# Fitting a minibinder to a HigB family toxin

A tyrosine on a beta strand, offering both an aromatic ring and a hydroxyl, sat at the heart of this binding site. It belonged to the target, a HigB family toxin from a type II toxin-antitoxin system of Terriglobia.

Target sequence: MNLISRRGLTQAAKAQRVDSATVAELDLWYKTTRAAWTNLLDVRQNFGSADQVGHLLVFNIRHNRYRLIAFVAYPKQTLYVKALLTHKEYERKEWMKWA

Starting binder, 79 residues: MEEFKTFEEAERVMQRLIDRLSGEEARRARRRAARAYRRLKRFGLSEEQEANAFMFAYFTGDLDEEDIDELARIFKRRR

Computed backbone of the complex, before any changes:
Amino acid sequence: MNLISRRGLTQAAKAQRVDSATVAELDLWYKTTRAAWTNLLDVRQNFGSADQVGHLLVFNIRHNRYRLIAFVAYPKQTLYVKALLTHKEYERKEWMKWA
Amino acid sequence: MEEFKTFEEAERVMQRLIDRLSGEEARRARRRAARAYRRLKRFGLSEEQEANAFMFAYFTGDLDEEDIDELARIFKRRR
């Protein structure tokens, strides 16, 4: 998958003022997104807890501390980072408007 | 649904989505669409590439100009 963008991921992490362990996990996430995912089952081979809501993929970061929200276009092999949310922000469900 | 073969097909879908919006929201959506379209035209994309890049930019809603340029470069490399 092509990520739009590494810059967008860095900005999302800065918005949450994440620690160095979270930065390292997001870097690993970014590298793993280079896989050719064609559906949620492919995504789940790399991220077993990943979920899809409409056009959004939801990833767990630092166990359940954060949710990474990304827009996915499988035919074009493209991801777009929408936000990195705390579990509290995720439970408010405001992000669902992006689905 | 996921892919568009022509820009006309993509534009028709976008117009249907905009028609369900309020007047102010519709105006913002049209301005956003026009900005993305003008930016994408600079990259010499095929009609199919352009249609799909345009709709990706429309559905994500908040791409800045650098993101639109990167999207165009990604879609230009793919066939």

That tyrosine, Y80, formed an aromatic patch with target F71, covered by the binder's third helix and the following loop. The fourth helix lay against target I4, while acidic binder residues paired with target R7 and K82.

Every structure and effect described here was computed rather than measured. Each variant was compared with the template, meaning the best design so far, and only a predicted improvement replaced it.

## R78S

The predicted verdict on R78S was unchanged binding. In the fourth helix, binder R78 had rested against target K76 and Q77, whereas serine only grazed K76. The long side chain apparently added little.

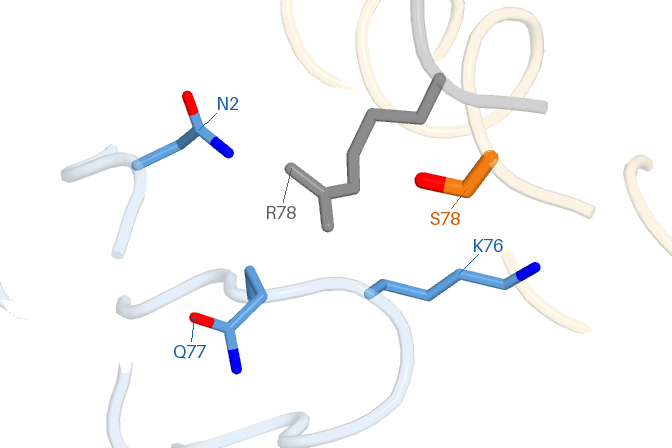
R78S near target N2, K76 and Q77, with the old side chain gray, the new one orange and target residues blue. Here and below, any dashes link polar atoms that lie close in one sampled model; the text follows the consensus of the predictions, so the two can differ.

## E3Y

As a consequence of E3Y, predicted binding strengthened. In the binder's opening loop, glutamate had touched target P75, and tyrosine reached K76 as well. Binder M1 also settled against target F71 and A73 and made a backbone hydrogen bond with V72. The broad ring may have offered a better packing surface. This variant became the template.

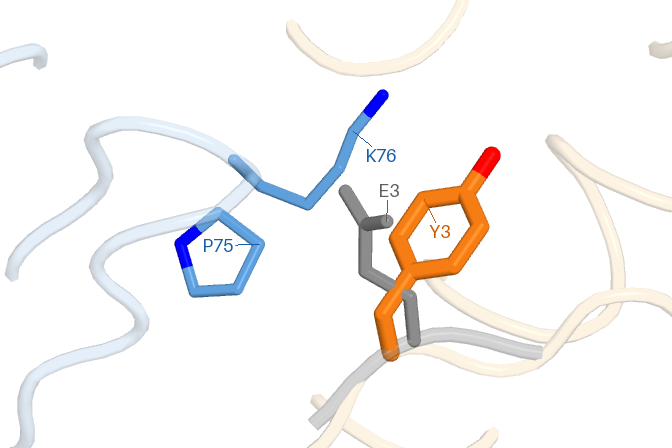
E3Y beside target P75 and K76.

## T60V

Against the target, T60V was predicted to do about as well as the template. Valine kept this third-helix position's packing with target F71 and Y80 and its backbone hydrogen bond to K82, suggesting that threonine's hydroxyl was dispensable. Binder D62 lost its hydrogen bond to Y80, and binder M1 let go of target V72 and A73, without evident cost.

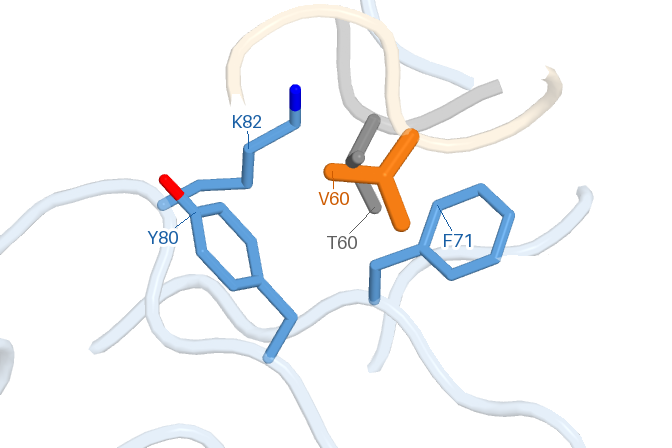
T60V with target F71, Y80 and K82.

## F59L and F75W

For F59L with F75W, the computed verdict was reduced binding. In the third helix, leucine kept contact with target F71 but lost H55. In the fourth, tryptophan retained target K76 and T78 and added a hydrogen bond to T78. Binder M1 lost its contacts with target F71 and V72. The new bond apparently did not offset the other changes, though neither substitution was tested alone.

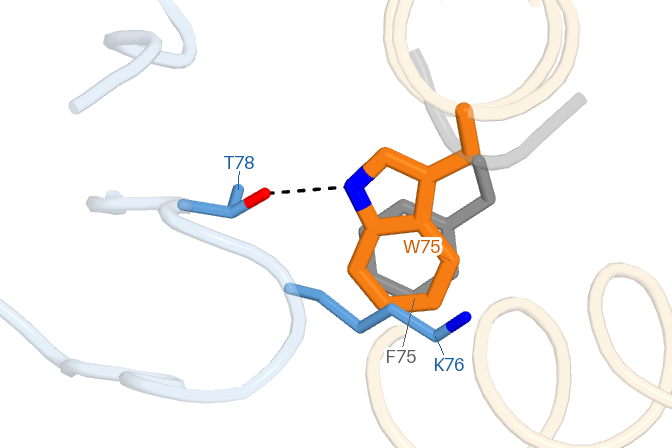
F75W beside target K76 and T78.

## D62E and D67P

Together, D62E and D67P greatly weakened predicted binding, leaving no reliable bound arrangement. Binder loop residue D62 had engaged target Y80 and K82, while D67 in the fourth helix had touched target I4 and paired with R7. Glutamate's extra length could have misplaced the charge, and proline could have distorted the helix.

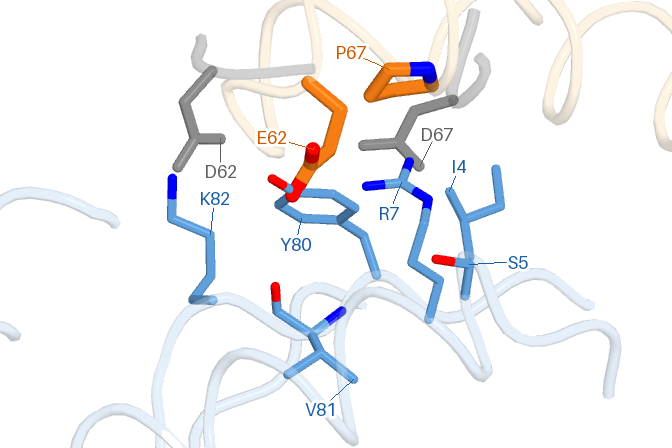
D62E and D67P laid onto the template's pose, near target I4, R7, Y80 and K82.

## D62V

D62V was expected to bind less well than the template. Valine still leaned on target Y80 but could form neither the hydrogen bond to it nor the salt bridge with K82. Binder M1 lost its contacts, while binder D67 gained a hydrogen bond to target S5. Since T60V had shed the Y80 bond harmlessly, the salt bridge looked like the more important loss at position 62.

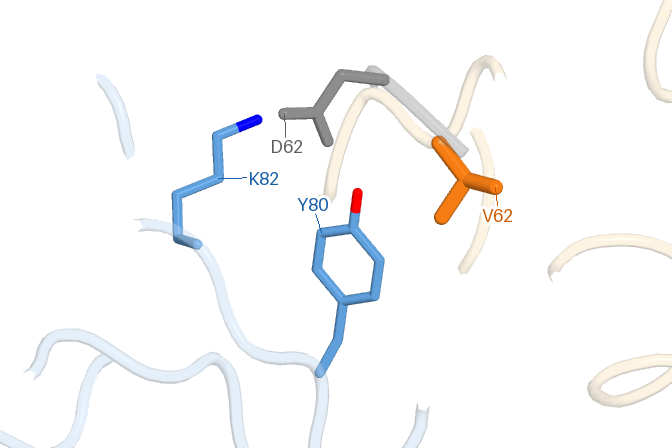
D62V with target Y80 and K82.

## L63I and E66R

The modelled verdict on L63I with E66R was little change in binding. Isoleucine preserved the loop's contact with target Y80. In the fourth helix, arginine still lay against target R7, but replaced a salt bridge with neighbouring positive charges. New hydrogen bonds, from binder M1 to target H55 and binder D67 to target S5, may have compensated for this and for contacts lost in the opening loop.

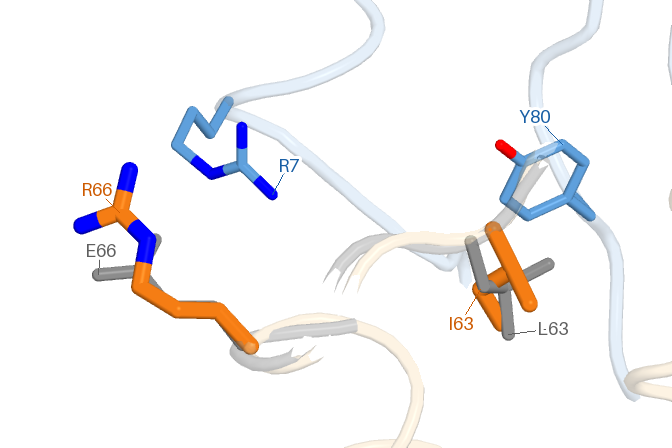
E66R and L63I near target R7 and Y80.

## M1H and D62W

The consequence of M1H with D62W was much weaker predicted binding, and the binder could not be placed with confidence. Its M1 had lain along target F71, V72 and A73. Tryptophan removed the charge facing target K82 and may have crowded the loop, but histidine's share of the damage was unknown.

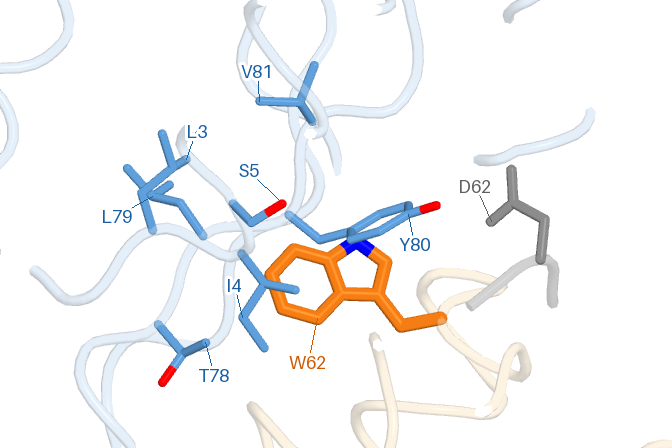
D62W laid onto the template's pose, near target I4, T78 and Y80.

## E47S and G61E

E47S with G61E was predicted to fall far below the template, with no dependable pose. Neither binder E47, in the third helix, nor G61, in the following loop, had made steady target contact, so lost contacts did not explain this. Glycine permits tight turns and takes up little room, and the loop may have needed either property.

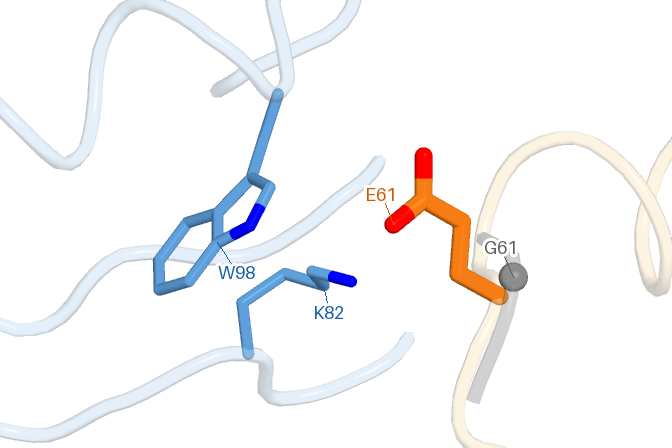
G61E with target K82 and W98.

## F56Y and F59I

The verdict on F56Y with F59I was sharply reduced predicted binding, without a convincing complex. In the third helix, binder F56 had nestled among target F71, A73, T78 and Y80, while F59 had covered target H55 and F71. An added hydroxyl might have fitted poorly at 56, or branched isoleucine might have been a poor stand-in for the ring at 59.

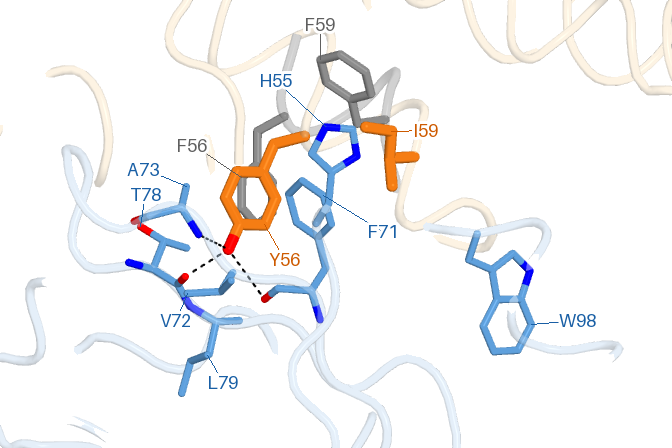
F56Y and F59I near target H55, F71, A73 and T78.

## D67N and R79D

Combining D67N and R79D weakened modelled binding. Asparagine stayed against target I4 but exchanged the salt bridge with R7 for a hydrogen bond. The binder's last residue, 79, made no steady contact in either form. Elsewhere, binder E2 and N52 gained hydrogen bonds to target K76, while M1 lost target V72 and F75 lost target T78. The missing charge at 67 was a plausible but unproven cause.

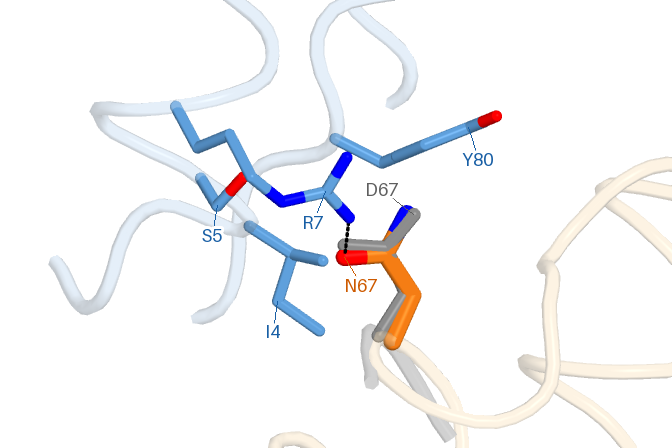
D67N with target I4, S5, R7 and Y80.

## E66M and D67N

E66M with D67N was expected to bind far worse than the template, and its placement was uncertain. Both original fourth-helix residues had formed salt bridges with target R7. Variants lacking just one of these acids had fared better, which suggested that removing both was especially costly.

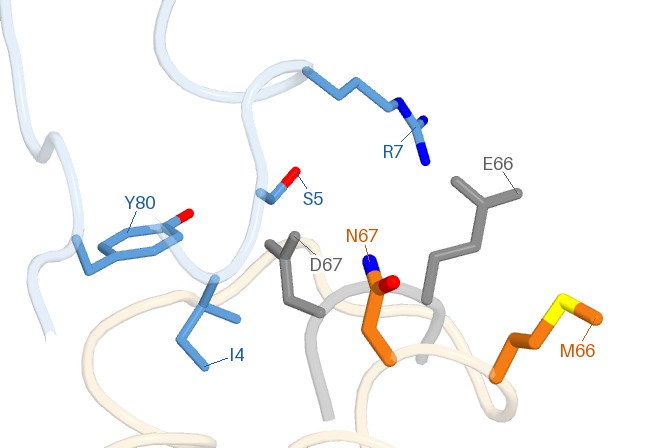
D67N and E66M near target I4, S5, R7 and Y80.

## E70M and R79Q

For E70M with R79Q, the predicted verdict was greatly reduced binding, with no trustworthy pose. Binder E70, in the fourth helix, had only brushed target L3, I4 and S5, and terminal R79 had no steady partner. These contacts did not explain so large a loss.

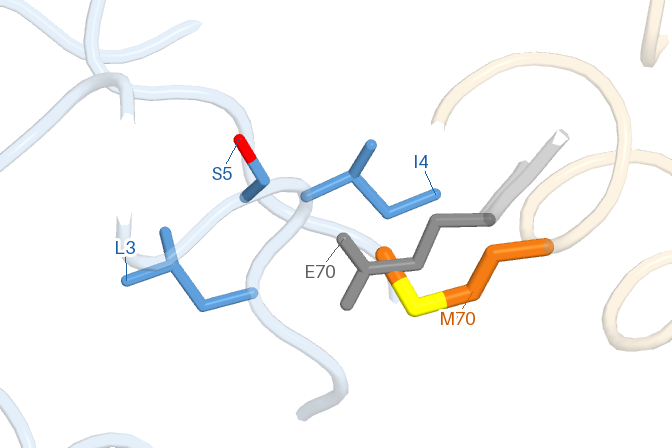
E70M beside target L3, I4 and S5.

## D64N and R78S

The computed consequence of D64N with R78S was strengthened binding. Binder loop residue 64 gave up its salt bridge and now only skimmed target R7. S78 grazed target K76, which gained a salt bridge with binder E48. Perhaps R7 was already well served by binder E66 and D67. R78S alone had been neutral, hinting at a role for D64N, but that was on an earlier template. Both substitutions were carried forward.

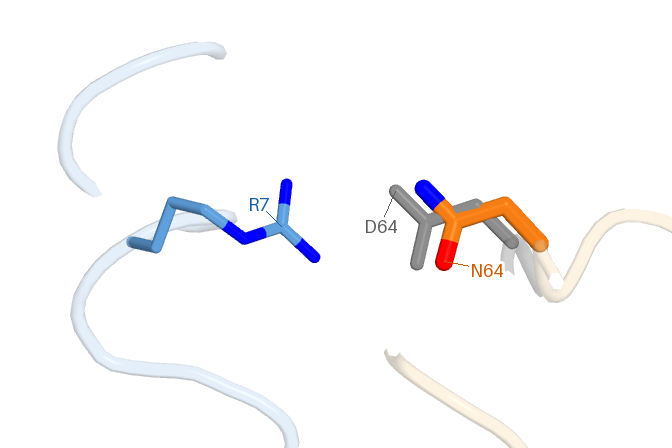
D64N beside target R7.

## D67T and L71A

D67T with L71A was predicted to be far worse than the new template and yielded no reliable complex. Both original fourth-helix residues had pressed against target I4, and D67 had also paired with target R7. The variant probably sacrificed hydrophobic cover and charge pairing at once.

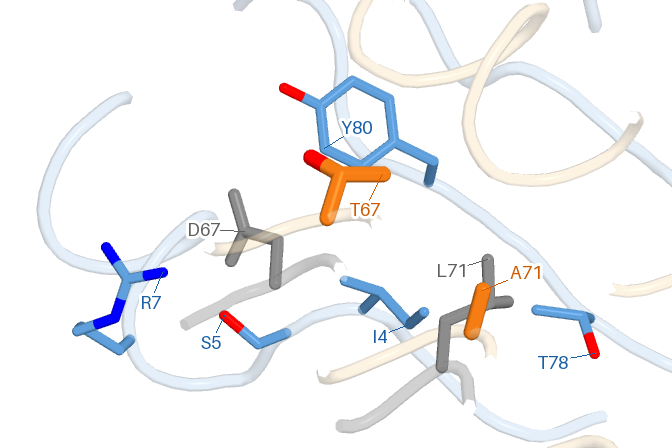
D67T and L71A laid onto the template's pose, near target I4, R7 and Y80.

## E2R and L17R

The verdict on E2R with L17R was improved predicted binding, and both were kept. Binder residue 2, in the opening loop, made only glancing contact with target P75 before and after. Residue 17, in the first helix, had no steady target contact in either form. The binder became more positively charged, but its contacts did not explain the gain.

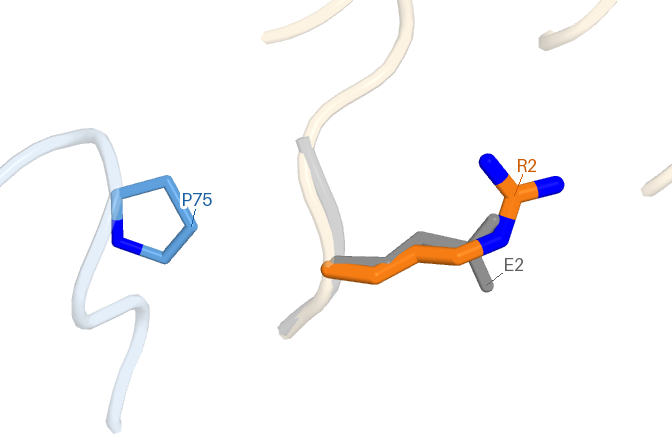
E2R beside target P75.

## The final design and what the target wanted

The best design combined E2R, E3Y, L17R, D64N and R78S. It was predicted to bind far better than the start, with a confidently modelled interface.

Final sequence: MRYFKTFEEAERVMQRRIDRLSGEEARRARRRAARAYRRLKRFGLSEEQEANAFMFAYFTGDLNEEDIDELARIFKRSR

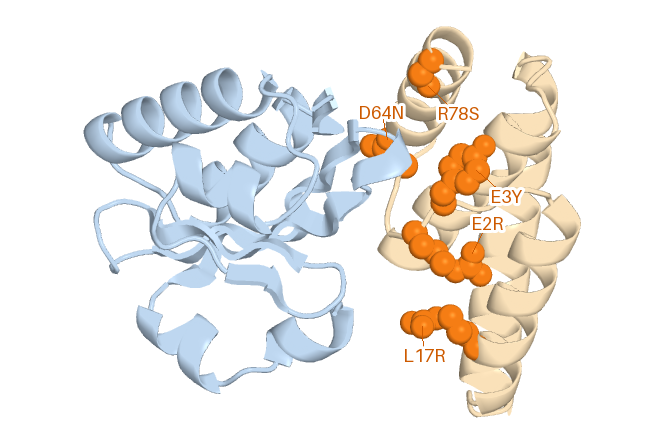
The final complex, with the target pale blue, the binder pale orange and side chains that differ from the start as orange spheres.

The predictions favored a hydrophobic centre: binder F56 and F59 over the patch around target F71, T60 and L63 against Y80, L71 and I74 against I4, and F75 against K76 and T78. Similar-sized side chains were tolerated at 60 and 63, and tyrosine was preferred to glutamate at 3, beside target P75.

Around that centre, they favored well-placed acids: binder D62 facing target K82, and D67, supported by E66, facing R7. Binder E48 also paired with target K76, while position 64 needed no charge. The predictions argued against replacing D62 or removing both acids at 66 and 67. Less certainly, since those substitutions came in pairs, they also disfavored altering the interface phenylalanines, replacing G61 or E70, shrinking L71 or putting proline in the fourth helix.